# Side-chain replacements in a minibinder against ribosome-binding factor A

Target, bacterial ribosome-binding factor A: MGIRLERLSKTIQEEVSSLIRDKLDPAEWGWISVTAVKLSKDLRDAVVFITVFPEEKEKKVLEKLNSMGGFIRKHLSRRLDTKTVPKLRFEIDTLTKLVEKGKLNLPEV

Starting binder, 89 residues: SVKELLDDIQNFLDSIRRKVPKDNEISQIIIQRLQNMLDMLKTYLKRGFDLKDLYIHGIHLARLVYRFSKLVGINDEEAKEFRKKYGLS

A model of the two together, with the target as the first chain:
């Protein structure tokens, strides 16, 4: 991934994280962390991977965040110095979730 | 105290990174995601975000890094000290 893609991914991660904290009260929505952003090569699409605690709130949070796509893109357009803002899709970070639960087989060192 | 927590997480993650072979692809992906989460917290600390929230979120990250260390079979003195210092399981 080139330096431009890395910087854009990091900016999206930071801005989406900040927006979540400002708009989604943890008492209602839980603690939400952005763990990765995967950009398409053409920068038209981005998958935002999240964790949610407690786990019972995952479905509600995903539905909410995916319903906010236009609002989030508008927020990003004000923060990004680019003509094109990726269309966002939110998914649960299942890899990190498995690490948290200890349910993953990895090569031992 | 938040800065100390994040520094300790960085030091432990660096220790893990030195021990995990580069060709362990899934492990390396996880290390990068943990690093991304840590970098985010460091940025929020610099921007003056609420310290109570940062500490709670930082402890969640510390627990996650510790659990990852166990999955890759790391149980050295550094891992034991890190676990004990922050009460991790």
């Amino acid at each position: 991934m080139g330096i431009r893609l890395e910087r854009l991914s990091k900016t999206i991660q930071e801005e989406v994280s900040s927006l979540i904290r400002d708009k989604l009260d943890p008492a209602e929505w839980g603690w939400i962390s952005v763990t990765a952003v995967k950009l398409s090569k053409d920068l038209r699409d981005a998958v935002v991977f999240i964790t949610v605690f407690p786990e019972e709130k995952e479905k509600k949070v995903l539905e909410k965040l995916n319903s906010m796509g236009g609002f989030i893109r508008k927020h990003l357009s004000r923060r990004l110095d680019t003509k094109t803002v990726p269309k966002l899709r939110f998914e649960i970070d299942t890899l990190t979730k498995l690490v948290e639960k200890g349910k993953l087989n990895l090569p031992e060192v | 105290s938040v800065k100390e927590l994040l520094d300790d997480i960085q030091n432990f993650l660096d220790s893990i990174r030195r021990k995990v072979p580069k060709d362990n692809e899934i492990s390396q992906i996880i290390i990068q995601r943990l690093q991304n989460m840590l970098d985010m917290l460091k940025t929020y600390l610099k921007r003056g975000f609420d310290l109570k929230d940062l500490y709670i979120h930082g402890i969640h990250l510390a627990r996650l890094v510790y659990r990852f260390s166990k999955l890759v079979g790391i149980n050295d003195e550094e891992a034991k000290e890190f676990r004990k210092k922050y009460g991790l399981s």

The site spans the target's strands, around Trp31, Thr35 and Phe53, and helical surfaces bearing Arg21 and the stretch from Leu95 to Glu100. It continues along the target's tail through Leu106 to Val109. The binder meets it with helices 2 and 3 and nearby loops.

All structures and binding changes here are computed predictions, not measurements. Each variant is compared with its parent, the best design up to that point.

## 1. L71M

The thing to know about L71M is that it leaves the predicted interaction about the same. On binder helix 3, leucine and the more flexible methionine both touch target Val99, Gly102, Leu104 and Leu106. Elsewhere, binder Met37 gains contact with target Ser33 and Thr51, while binder Arg67 stops resting against target Glu100. The starting design remains the parent.

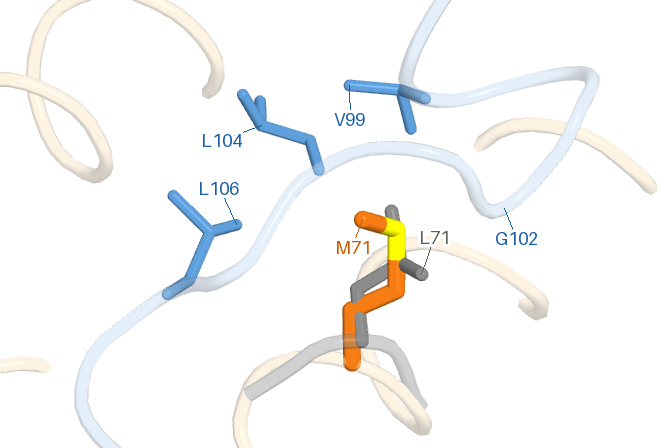
L71M, with the old side chain in gray, the new one in orange, and target Val99, Gly102, Leu104 and Leu106 in blue. Dashes in these pictures mark polar contacts in a single prediction; the text counts only contacts that most of the models share.

## 2. F68Y

The modelled grip of the F68Y variant neither tightens nor loosens. Phe68, on binder helix 3, lies against target Leu106. Tyrosine keeps that contact and reaches target Val99, though binder Leu71 loses target Leu104. The shared aromatic ring probably does the work, and Phe68 stays.

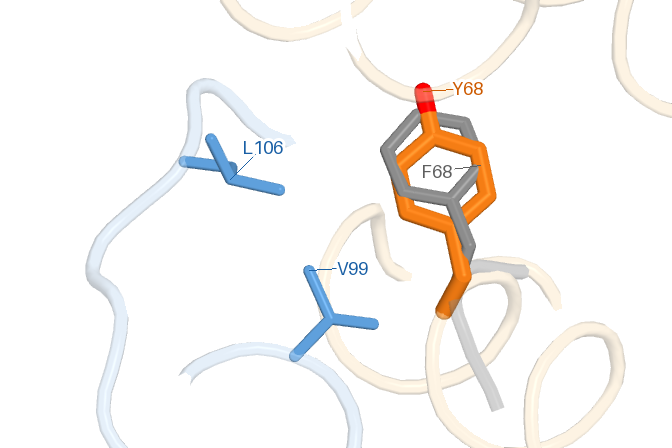
F68Y beside target Val99 and Leu106.

## 3. L64Y

Per the model, binding after L64Y moves downward relative to the parent. Leu64, on binder helix 3, meets target Thr96, Val99 and Glu100, whereas tyrosine misses Val99. A flat ring may fit less well than branched leucine in this particular parent. Leu64 is retained.

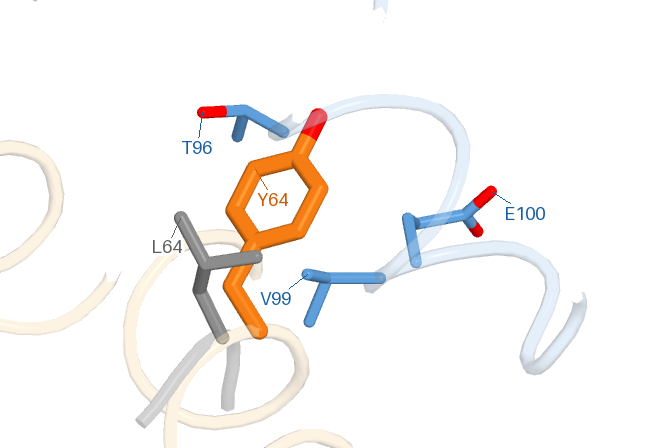
L64Y with target Thr96, Val99 and Glu100.

## 4. R47E

R47E is predicted to strengthen the interaction with the target. Arg47, on binder helix 2, has no lasting target contact, but glutamate forms a salt bridge with target Arg21. Reversing the charge plausibly turns an unfavorable neighbor into a partner. Binder Asn36 also gains target Thr35, while binder Leu71 loses target Leu104. This variant becomes the parent.

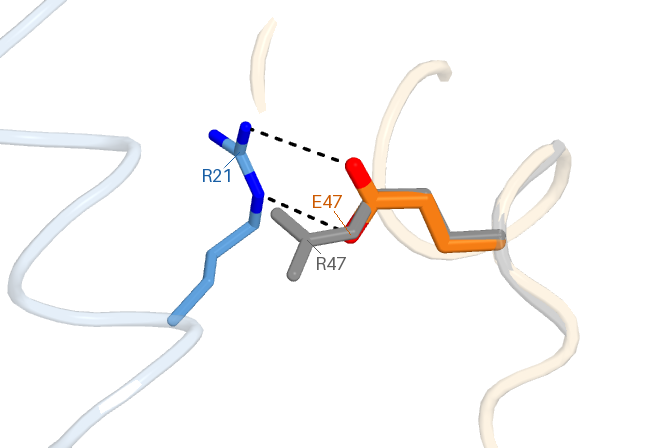
R47E near target Arg21, with the old binder superimposed on the new pose.

## 5. H60Q

The computed grip of the H60Q variant is essentially unchanged. His60, on binder helix 3, leans against target Phe53, and glutamine does too, so this contact does not seem to require a ring. The parent keeps His60.

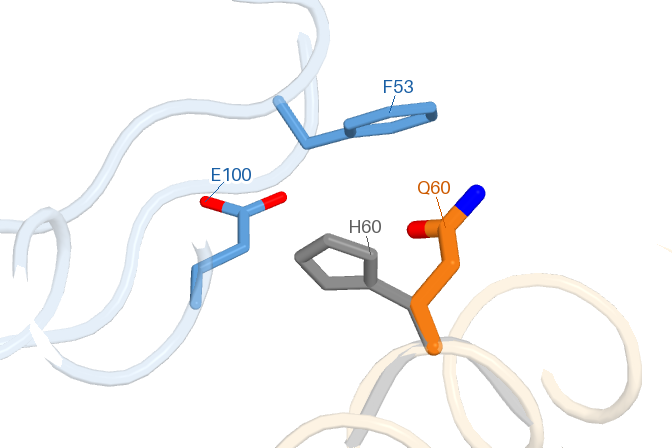
H60Q with target Phe53 and Glu100.

## 6. L71M

Per the model, binding moves downward when L71M is made in the parent carrying Glu47. Methionine keeps leucine's contacts with target Val99, Gly102 and Leu106 and adds Leu104, while binder Arg67 no longer lies against target Glu100. That loss also occurs in variant 1 without a penalty, so the contacts do not explain the difference. Leu71 stays.

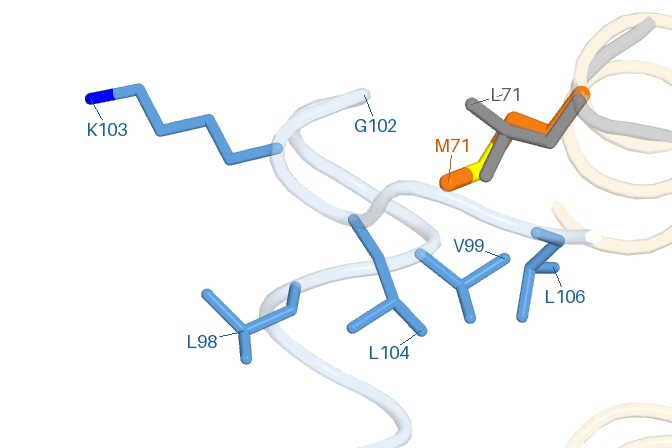
L71M among target Val99, Gly102, Leu104 and Leu106.

## 7. Y44A

The thing to know about Y44A is that it strengthens the predicted interaction. Tyr44, on binder helix 2, touches target Arg21 and Trp31, and alanine keeps only Trp31. Lost contact alone cannot explain a gain. One possibility is that the bulky ring crowds target Arg21, the partner of binder Glu47. Ala44 is carried forward.

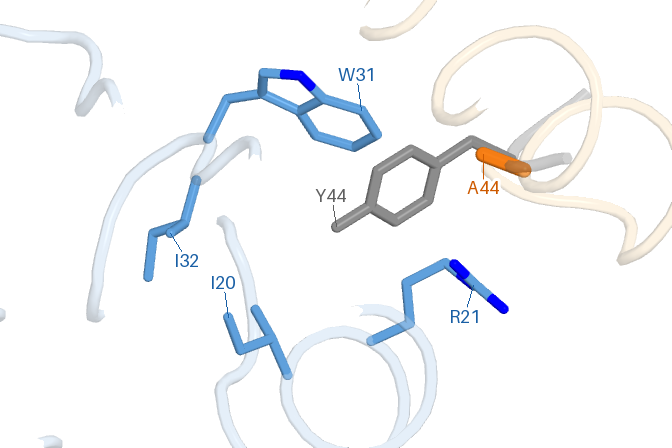
Y44A with target Ile20, Arg21, Trp31 and Ile32.

## 8. R33K

The modelled grip of the R33K variant holds level. Arg33, on binder helix 2, forms a salt bridge with target Asp93 and touches target Thr35, Ala36 and Leu95. Lysine keeps the bridge and Thr35 but gives up the others, while binder Ile26 picks up target Leu95. The positive charge may matter more than the exact shape. Arg33 remains.

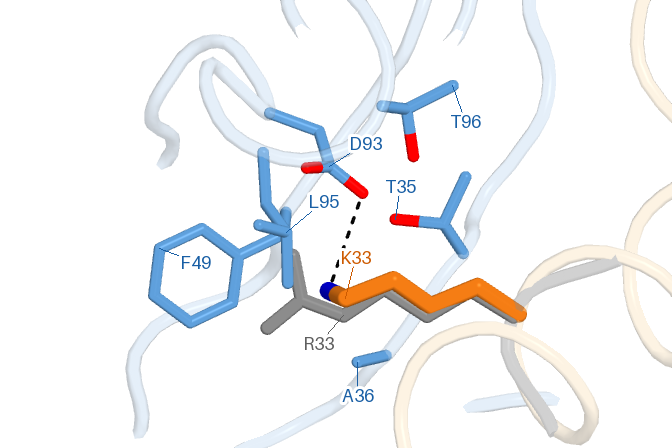
R33K near target Thr35, Ala36, Asp93 and Leu95.

## 9. N24Y

Predicted binding after N24Y moves neither up nor down. At this binder loop position, asparagine and tyrosine both meet target Pro107. Aromatic rings often pair well with proline, but here the ring brings no new partner, and it is not adopted.

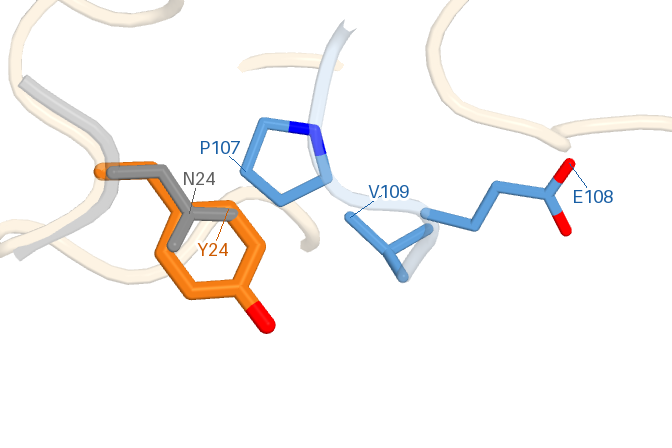
N24Y beside target Pro107, Glu108 and Val109.

## 10. M40N

M40N strengthens the computed interaction with the target. Met40, on binder helix 2, rests against target Ser17, Ser33 and Val34. Asparagine instead makes hydrogen bonds to target Arg21, Ser33 and the backbone of Ile32, although binder Asn36 loses its hydrogen bond to target Gln13. An amide can both donate and accept hydrogen bonds, which probably suits this polar patch better than methionine does. Asn40 joins the parent.

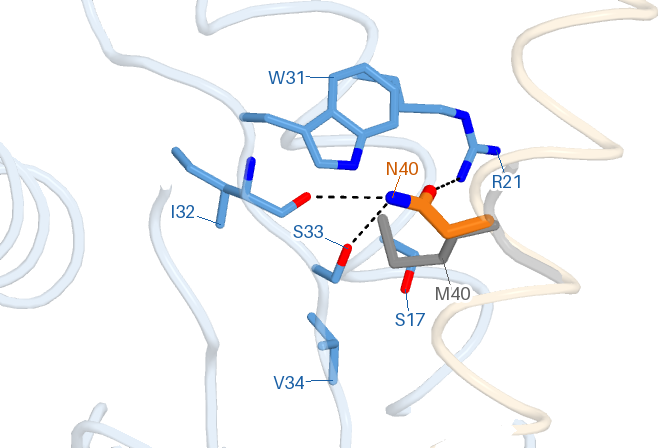
M40N with target Ser17, Arg21, Ile32, Ser33 and Val34.

## 11. L64R

The predicted grip of the L64R variant neither tightens nor loosens. Arginine gives up leucine's contacts with target Thr96 and Val99 and forms a salt bridge with target Glu100. Binder Met37 exchanges target Thr51 for Thr96, and binder Phe68 loses target Val99. The charge pair may offset the lost nonpolar contact. Leu64 stays.

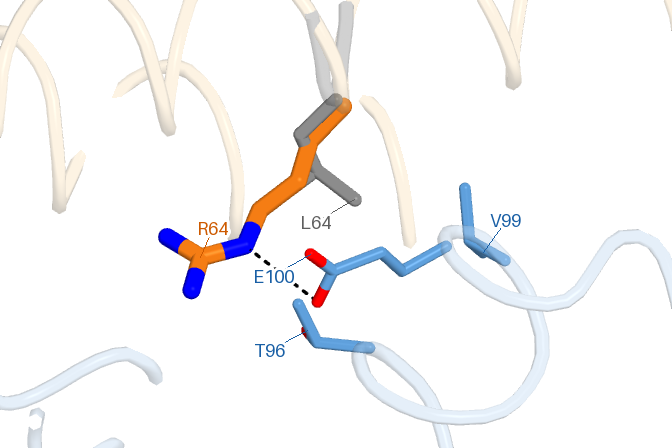
L64R facing target Thr96, Val99 and Glu100.

## 12. N40Q

Per the model, binding after N40Q stays level with the parent. The longer glutamine trades asparagine's hydrogen bonds for bonding to the backbone of target Val34, and touches target Ser17, Ser33 and Val34. Binder Asn36 regains its hydrogen bond to target Gln13. Methionine touches the same residues as glutamine, which suggests that the amide is the useful feature. Asn40 is retained.

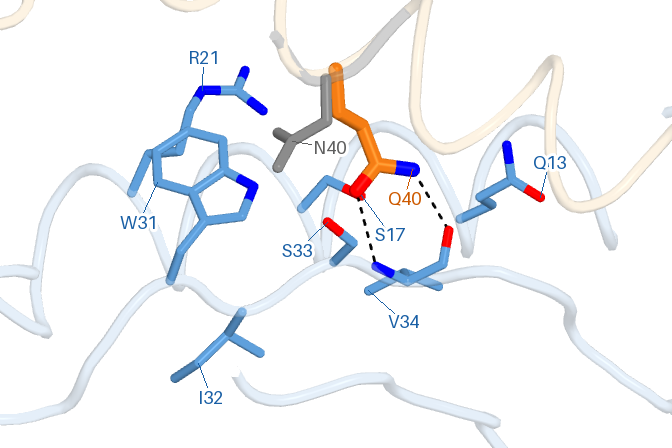
N40Q among target Gln13, Ser17, Arg21, Ile32, Ser33 and Val34.

## 13. P21L

The thing to know about P21L is that it leaves the modelled interaction alone. Pro21, in a binder loop, only grazes target Val109. Leucine finds no persistent partner, and binder Val20 loses its contact with Val109 as well. This edge of the interface appears to contribute little, and Pro21 stays.

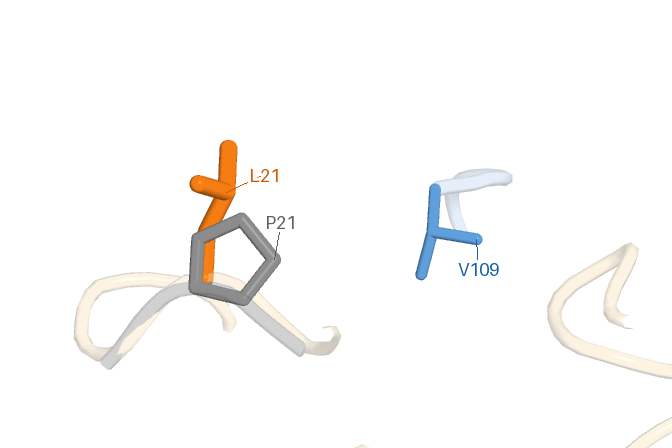
P21L near target Val109.

## 14. V20M

The expected grip of the V20M variant matches the parent's. In the same binder loop, methionine preserves valine's contact with target Val109, and binder Pro21 now settles against that residue too. Either nonpolar side chain seems adequate. Val20 remains.

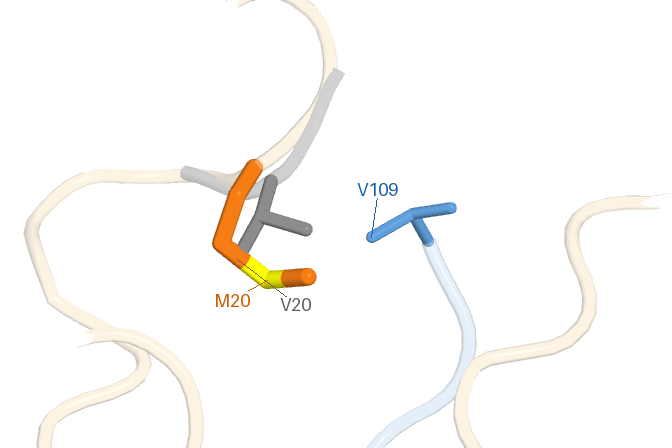
V20M beside target Val109.

## 15. L64Y

Per the model, binding after L64Y moves neither up nor down in the present parent. As in variant 3, tyrosine keeps target Thr96 and Glu100 and loses Val99, so that loss is not always costly. This time binder Asn36 gains a hydrogen bond to target Gln13, which may compensate. The replacement is not kept.

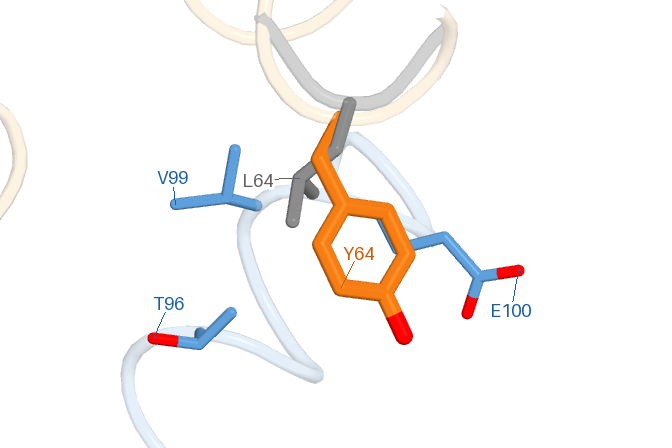
L64Y alongside target Thr96, Val99 and Glu100.

## 16. L71V

L71V leaves the predicted interaction much as it is. The shorter valine reaches target Leu106 but no longer Val99 or Gly102. Binder Ile30 also loses target Leu106, and binder Arg33 loses target Leu95. The contacts do not explain why these losses are tolerated. The parent stands.

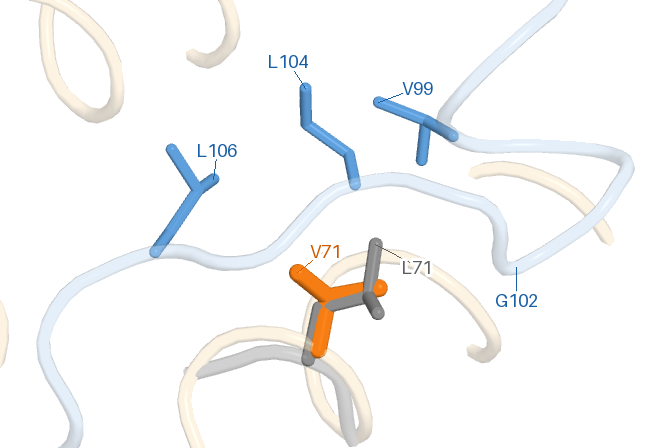
L71V with target Val99, Gly102, Leu104 and Leu106.

## The best design and what the target wants

The best design is R47E+Y44A+M40N, which is predicted to bind far better than the start.

Its sequence: SVKELLDDIQNFLDSIRRKVPKDNEISQIIIQRLQNMLDNLKTALKEGFDLKDLYIHGIHLARLVYRFSKLVGINDEEAKEFRKKYGLS

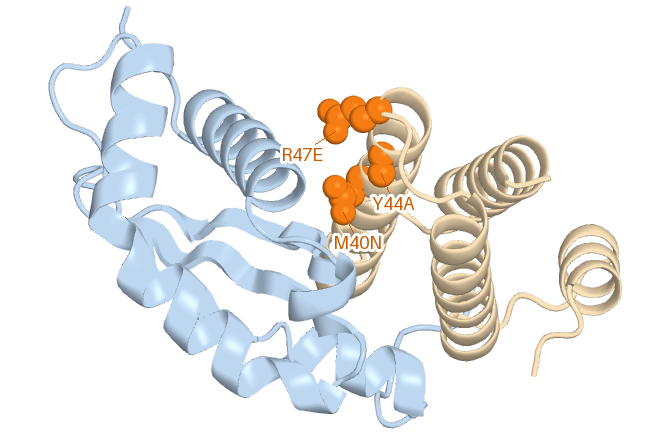
The whole final complex, with the target in pale blue, the binder in pale orange and the side chains that differ from the start as orange spheres.

The predicted gains all come from binder helix 2, where it faces target Arg21 and the strand beginning at Trp31. There the predictions favor an acidic side chain at position 47, a small one at 44 and a hydrogen-bonding amide, asparagine or glutamine, at 40.

The rest of the modelled interface is largely nonpolar. Binder Ile26, Ile30, Leu64, Phe68, Leu71 and Val72 together cover target Leu95, Val99 and Leu106, while binder Leu41, Phe49, Leu54 and His57 surround target Trp31. A positive side chain at binder position 33, arginine or lysine, pairs with target Asp93.

The predictions argue against arginine at binder position 47, tyrosine at 44 and methionine at 40. They also favor keeping leucine at 64 and 71, since Tyr64 and Met71 are neutral or harmful depending on the parent. Larger side chains at binder loop positions 20, 21 and 24 bring no predicted benefit.